Student: How does a binder grip a site crowded with positively charged arginines and lysines, with aromatic rings among them? The target is a WGR domain containing protein.

Target sequence: MVKVYEWLNKEKARYYKITIETYENTNIVINYLWGGCHSNRGGRKNICVQTEEEAHKCIAKMMRKRKSRGYELIAP

Starting minibinder: SEILEIVAQADNEELSEIIEPWVREQARRLGLSDAQTEELLDIAYAVMQGVMEETDDPIETYLKAKARLRVAIARVRAEQ

Computed backbone of the complex, before any changes:
Amino acid sequence: MVKVYEWLNKEKARYYKITIETYENTNIVINYLWGGCHSNRGGRKNICVQTEEEAHKCIAKMMRKRKSRGYELIAP
Amino acid sequence: SEILEIVAQADNEELSEIIEPWVREQARRLGLSDAQTEELLDIAYAVMQGVMEETDDPIETYLKAKARLRVAIARVRAEQ
């Protein structure tokens, strides 16, 4: 299963994206991806968490941070 | 010091946002072409990626990235 959260800052033309991957016998993998909307350039990072509760906490934190930085949630 | 206060609170996306205009300004000062500037921006993201693998400290990331980019900028300038 894969869930996707994506934020857009229209003023800066920048995006931030999180994908959450949960597959059998593994921890939950959270992939962070960011960059400019008009560029092939971007950064990435991933972490592993053990529970969906930990993953939800990561998403909730990012929701607050992106909003405070002028990003709007565009997915889901 | 003011920039370092901002950097200290930055996540990796925000560090990228800070580094890009710095690279563009260095390229502008040196009279580098648009193509050379785009090359340096590609290098900047690769450098940032490598430094982020070495440390989680945003100040260390910022300072190391700029130091490595100064070397890359000098090299691109020399090939001009």

Tutor: The starting design uses mainly its second and third helices, offering carboxylates to those charges and packing against target Trp34 and Arg41. Every structure, gain, loss and tie here is computed rather than measured.

Student: Binder Glu38, in helix 3, forms a salt bridge with target Arg41. Is predicted binding better after p.Glu38Lys, or not?

Tutor: No, it's worse. Lys38 only grazes that arginine, and binder Glu14 loses its bridge to target Arg66. Repulsion probably replaces attraction.

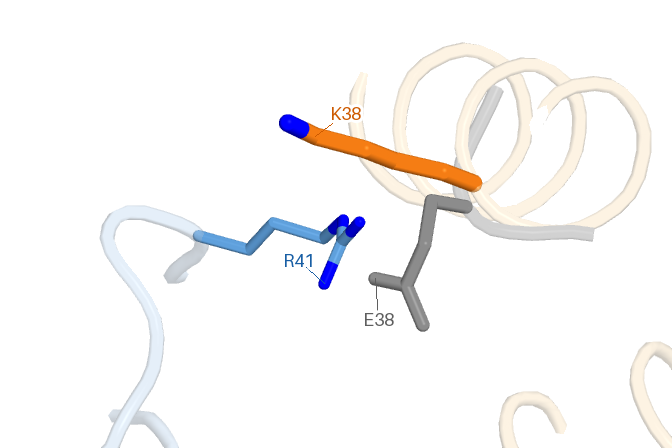
The p.Glu38Lys mutation beside target Arg41, with the old side chain gray, the new one orange and target residues blue. Each close-up shows one of several predicted models, with close polar atoms joined by dashes; the text counts only contacts that most of the models share.

Student: And p.Glu38Leu, replacing the same bridging glutamate: stronger or weaker?

Tutor: Weaker, by prediction. Leu38 cannot be placed reliably. Since a neutral replacement also loses, the acid itself seems to matter.

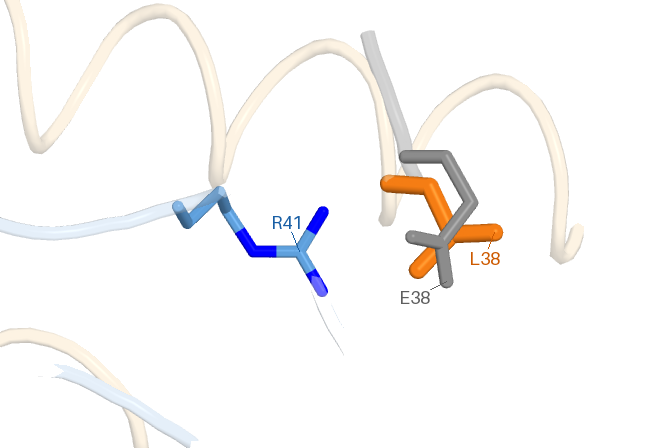
The p.Glu38Leu mutation beside target Arg41.

Student: Binder Asn12 and Ser16, in helix 2, contact target Trp34, while binder Tyr45 hydrogen-bonds to target Arg14 and rests against Arg41 and Gly42. Does p.Asn12Lys + p.Ser16Arg + p.Tyr45Trp gain or lose affinity?

Tutor: It loses much predicted affinity, and its placement is uncertain. Added positive charge and bulk are plausible causes, but cannot be separated.

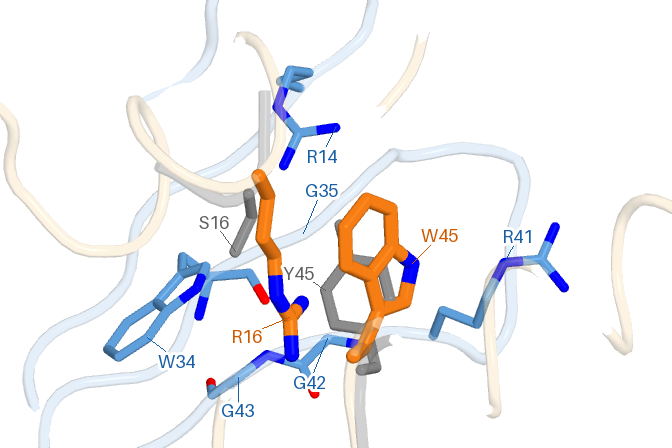
Mutations p.Tyr45Trp + p.Ser16Arg overlaid on the earlier pose, near target Arg14, Trp34 and Arg41.

Student: Binder Glu13 bridges target Arg14 and Arg66, Glu14 bridges target Lys65, Arg66 and Arg69, and Leu41 lies against target Arg41. Does p.Glu13Lys + p.Glu14Asp + p.Leu41Tyr improve or worsen binding?

Tutor: It greatly worsens predicted binding, leaving no dependable pose. Charge reversal among arginines is a likely contributor, though not isolated.

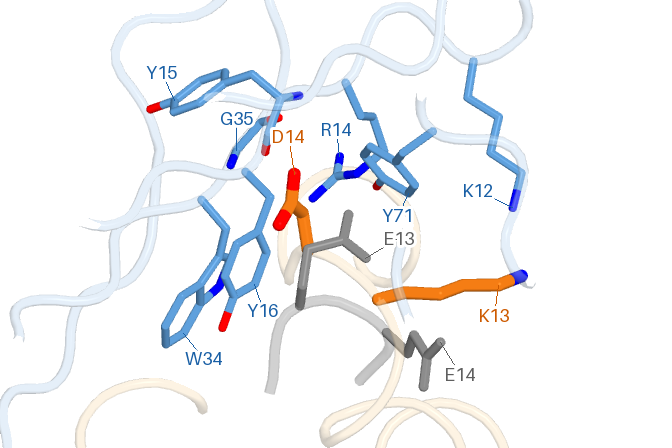
Mutations p.Glu13Lys + p.Glu14Asp overlaid on the earlier pose, near target Arg14, Tyr16, Trp34 and Tyr71.

Student: Binder Tyr45 meets target Arg14, Arg41 and Gly42, while Asp56, in a binder loop, brushes target Lys45. Is binding better after p.Tyr45Arg + p.Asp56Glu?

Tutor: No, it's predicted to be far worse. The new contacts are unclear, but arginine may be unwelcome between target arginines.

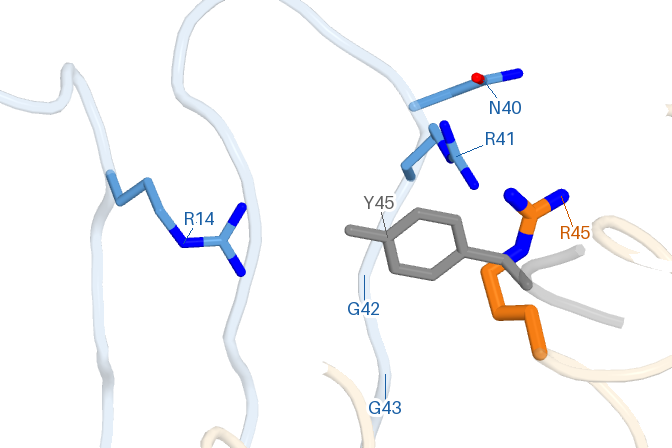
The p.Tyr45Arg mutation near target Arg14, Arg41 and Gly42.

Student: Alone, p.Leu41Lys replaces the helix 3 leucine lying against target Arg41. Stronger or weaker?

Tutor: Much weaker, as modelled, with no trustworthy pose. Leucine can cover arginine's hydrocarbon stem, whereas lysine probably brings a repelling charge.

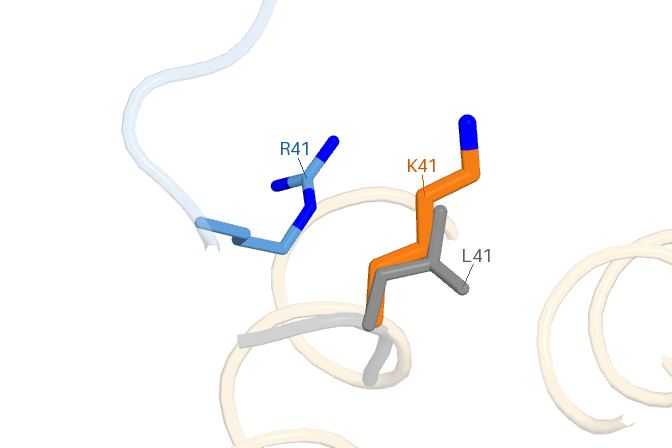
The p.Leu41Lys mutation overlaid on the earlier pose, beside target Arg41.

Student: Binder Glu17, Glu20 and Glu38 pair with target Lys12, Arg14 and Arg41, respectively. Does p.Glu17Asn + p.Glu20Arg + p.Glu38Lys gain or lose affinity?

Tutor: Computed affinity falls sharply, and the arrangement is unresolved. Trading acids for neutral and basic groups likely spoils the charge match.

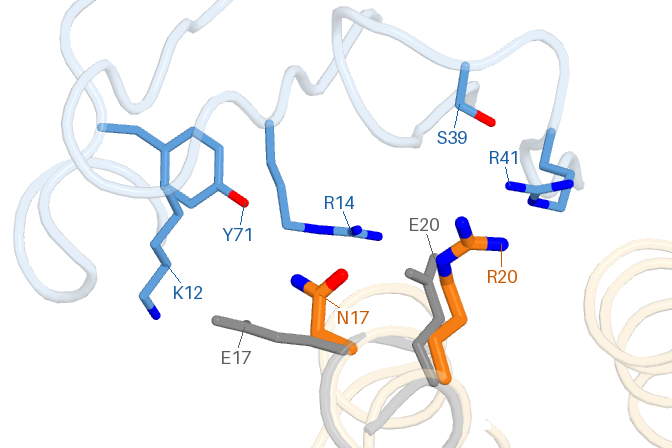
Mutations p.Glu17Asn + p.Glu20Arg overlaid on the earlier pose, near target Lys12, Arg14 and Arg41.

Student: Besides its bridges, binder Glu13 packs against target Tyr16 and Trp34 and hydrogen-bonds to Tyr71. Binder Glu17 bridges target Lys12. Does p.Glu13Gln + p.Glu17Asp improve or worsen binding?

Tutor: It worsens predicted binding. Neither residue is placed with confidence. Even these conservative mutations may sacrifice needed charge or reach.

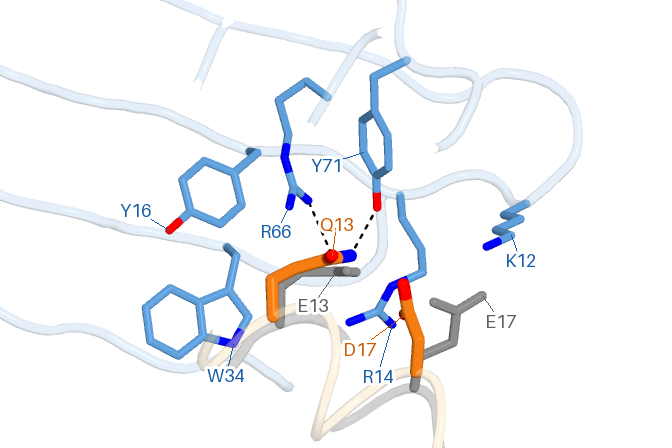
Mutations p.Glu13Gln + p.Glu17Asp near target Lys12, Arg14, Trp34 and Arg66.

Student: Binder loop residue Asp11 bridges target Lys65 and Arg66. Is binding better after p.Asp11Glu?

Tutor: No, it's predicted to be worse. Glu11 only skims target Met62 and Lys65, and binder Glu13 trades its bridges to target Arg14 and Arg66 for one to Lys45. The extra length seems to shift the interface.

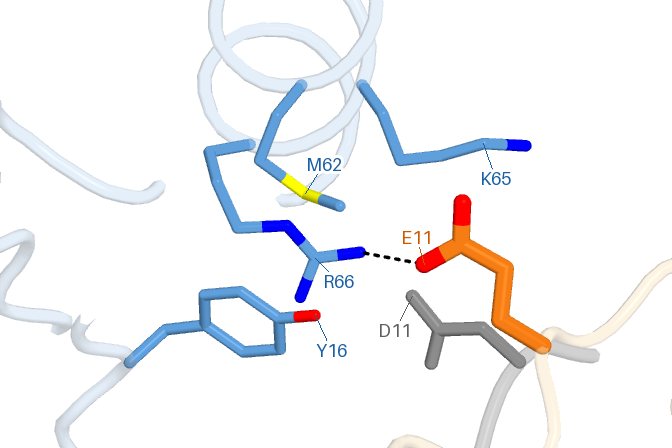
The p.Asp11Glu mutation near target Met62, Lys65 and Arg66.

Student: The start is still the running best, with its Asn12 against target Trp34. Is p.Asn12Gly stronger or weaker?

Tutor: Stronger, by prediction, so it becomes the running best. Gly12 hardly meets the ring, but binder Glu13 and Glu17 gain bridges to target Arg69, and Glu13 packs against target Tyr71. Removing the side chain may let helix 2 settle better.

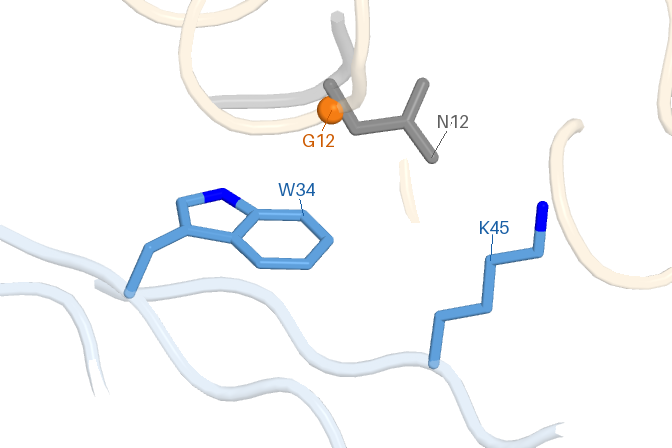
The p.Asn12Gly mutation near target Trp34 and Lys45.

Student: Binder Glu20 now only grazes target Arg14, and Leu41 still lies against target Arg41. Does p.Glu20Tyr + p.Leu41Gln gain or lose affinity against the running best?

Tutor: Neither, as computed, so it isn't kept. Tyr20 packs against target Arg41 and Gly42 and hydrogen-bonds to the latter's backbone. Gln41 preserves packing against target Arg41, but binder Tyr45 loses it. Gains and losses may cancel.

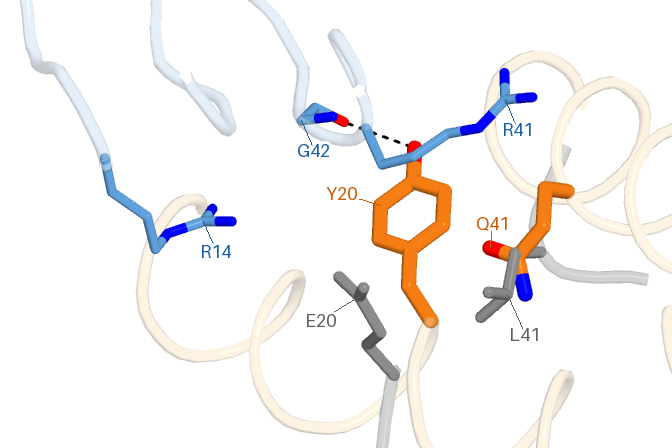
Mutations p.Glu20Tyr + p.Leu41Gln near target Arg14, Arg41 and Gly42.

Student: Binder Gly12 scarcely contacts target Trp34, and Asp42 bridges target Arg41. Does p.Gly12Ala + p.Asp42Gln improve or worsen binding?

Tutor: It greatly worsens modelled binding. Ala12 rests against the tryptophan, while Gln42 hydrogen-bonds to target Asn40 and touches Arg41 without a salt bridge. Lost charge, crowding at position 12, or both could be responsible.

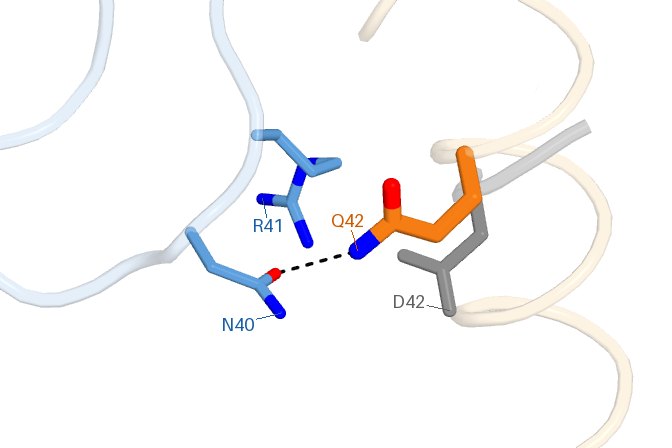
The p.Asp42Gln mutation near target Asn40 and Arg41.

Student: Binder Gln49, in helix 3, hydrogen-bonds to the backbone of target Arg44. Is binding better after p.Gln49Trp?

Tutor: No, the prediction is worse. Trp49 bonds to the backbone of target Gly42 instead, covering it and Gly43. Despite gains elsewhere, binder Glu13 loses its bridge to target Arg14, and Ser16 its bond to target Trp34. The large ring may displace helix 2.

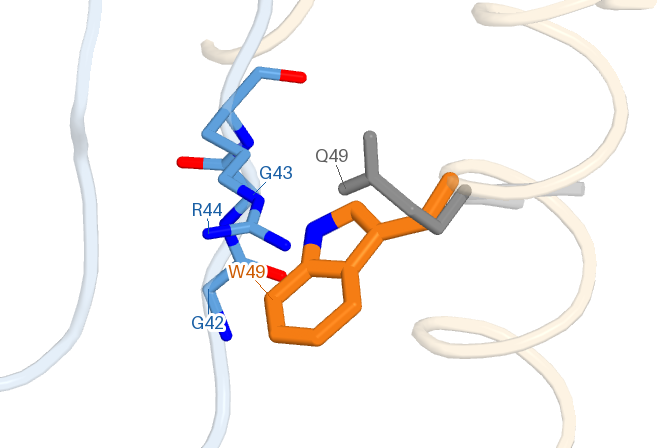
The p.Gln49Trp mutation near target Gly42, Gly43 and Arg44.

Student: Binder Ser16 hydrogen-bonds to target Trp34, while Ile6 in helix 1 and Leu63 in helix 4 make no lasting target contact. Is p.Ile6Arg + p.Ser16Glu + p.Leu63His stronger or weaker?

Tutor: Stronger, as predicted, and all three carry forward. Glu16 keeps the hydrogen bond, bridges target Arg14 and packs against Trp34 and Gly42. Binder Asp56 gains a bridge to target Lys45, though Glu17 loses target Arg14. Arg6 sits near the like-charged target Arg69, and His63 stays clear. Glu16 looks chemically apt, but this round cannot assign credit.

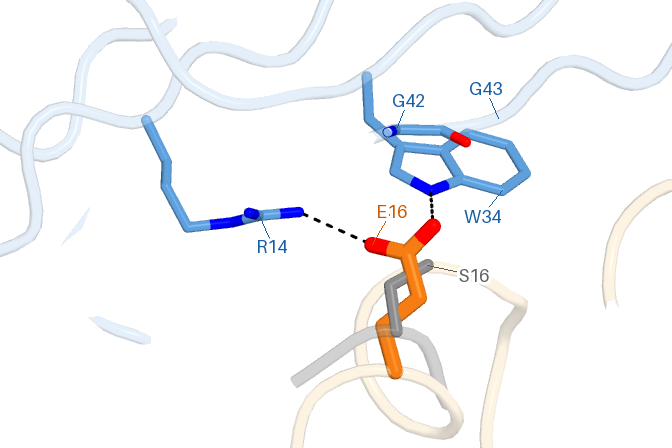
The p.Ser16Glu mutation near target Arg14, Trp34 and Gly42.

Student: Neither binder Glu5 in helix 1 nor Pro21 in helix 2 consistently touches the target. Does p.Glu5Arg + p.Pro21Ala gain or lose affinity?

Tutor: It gains predicted affinity and becomes the running best. Contacts don't explain this: neither new residue engages the target, and binder Glu16 loses its bridge to target Arg14. Replacing proline might steady the helix.

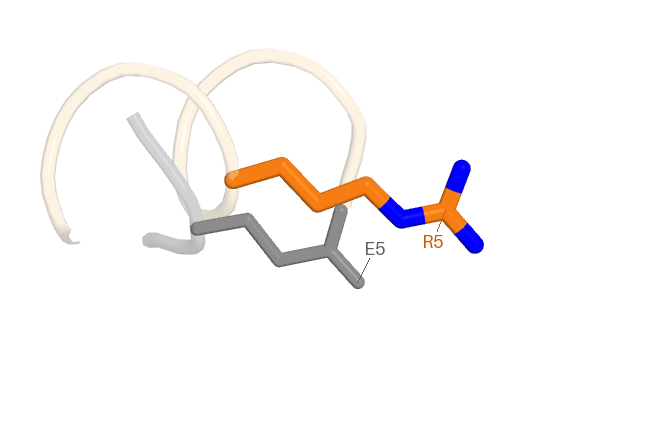
The p.Glu5Arg mutation, with no target residue near enough to draw.

Student: Binder Met48 in helix 3 and Lys64 in helix 4 also lack persistent target contacts. Does p.Met48Ala + p.Lys64Arg improve or worsen binding?

Tutor: Neither; the prediction looks neutral, and the pair isn't kept. Both remain out of contact, although binder Glu13 loses its bridge to target Arg14.

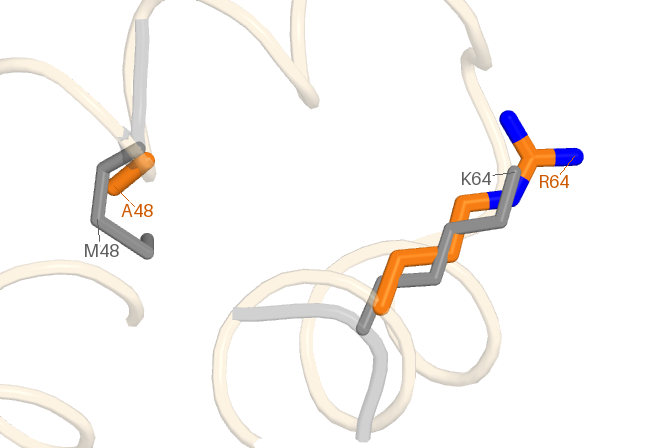
Mutations p.Met48Ala + p.Lys64Arg, with no target residue near enough to draw.

Student: Binder Leu41 rests against target Arg41. Is binding better after p.Leu41Trp?

Tutor: No, it's predicted to be far worse. Trp41 still packs there, so contacts offer little explanation. The ring may be too bulky.

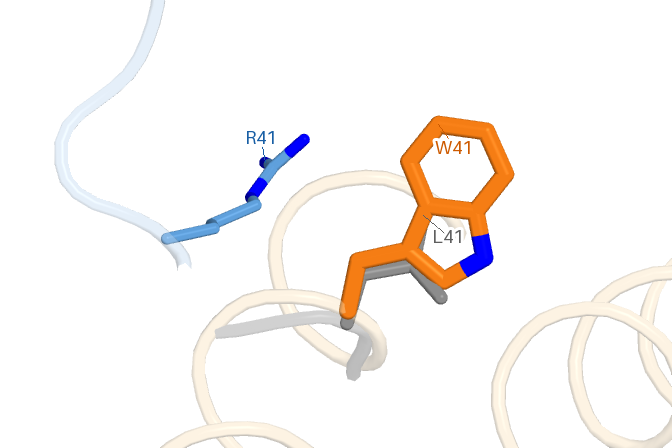
The p.Leu41Trp mutation beside target Arg41.

Student: Binder Glu38 and Asp42 both bridge target Arg41. Is p.Glu38Ile + p.Asp42Ala stronger or weaker?

Tutor: Far weaker, as computed. Ile38 loses steady contact, Ala42 hardly reaches the arginine, and binder Leu41 no longer packs against it. The acids probably anchor this patch.

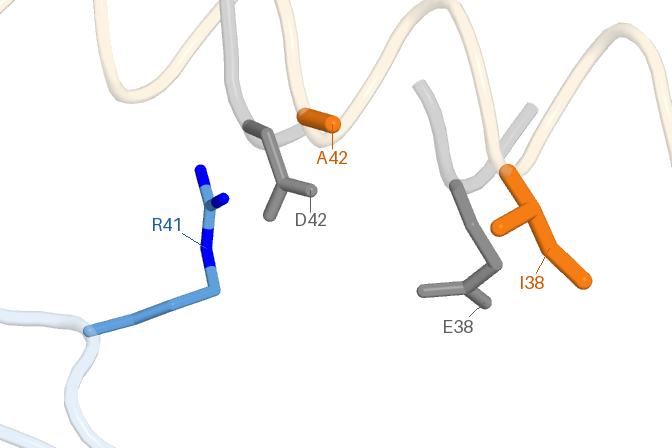
Mutations p.Glu38Ile + p.Asp42Ala beside target Arg41.

Student: Which design is best overall?

Tutor: The one carrying p.Glu5Arg + p.Ile6Arg + p.Asn12Gly + p.Ser16Glu + p.Pro21Ala + p.Leu63His. Its predicted binding is far better than the start's, with a confidently modelled interface.

Final sequence: SEILRRVAQADGEELEEIIEAWVREQARRLGLSDAQTEELLDIAYAVMQGVMEETDDPIETYHKAKARLRVAIARVRAEQ

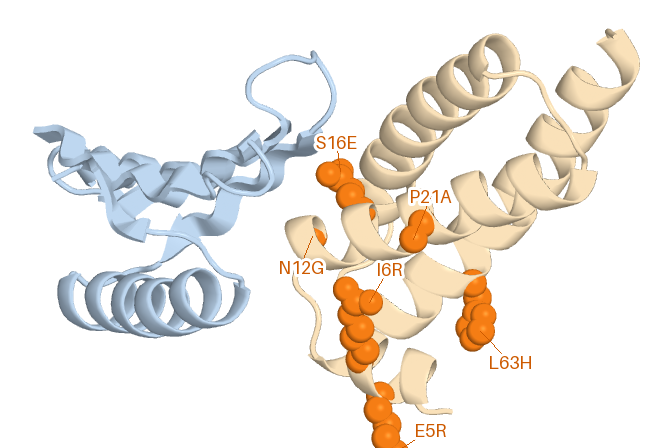
The final complex, with the target pale blue, the binder pale orange and side chains differing from the start as orange spheres.

Student: What does this target want from a binder?

Tutor: The predictions favor an acidic face with closely fitted side chains. On the binder, Asp11, Glu13, Glu14 and Glu17 meet the target's Lys12, Arg14, Lys65, Arg66 and Arg69, with the shorter acid preferred at position 11. Binder Glu13, Glu16 and Met52 pack around target Trp34, and glycine is favored at binder position 12. Target Arg41 is best served by acids at binder positions 38 and 42, with Leu41 and Tyr45 alongside, while binder Gln49 bonds to the target's backbone.

They disfavor positive charge or lost acids around target Arg41, and tryptophan at binder positions 41 and 49. Basic residues at binder positions 12, 13, 16 and 20, and proline within helix 2, also look best avoided, though that evidence comes only from combined mutations.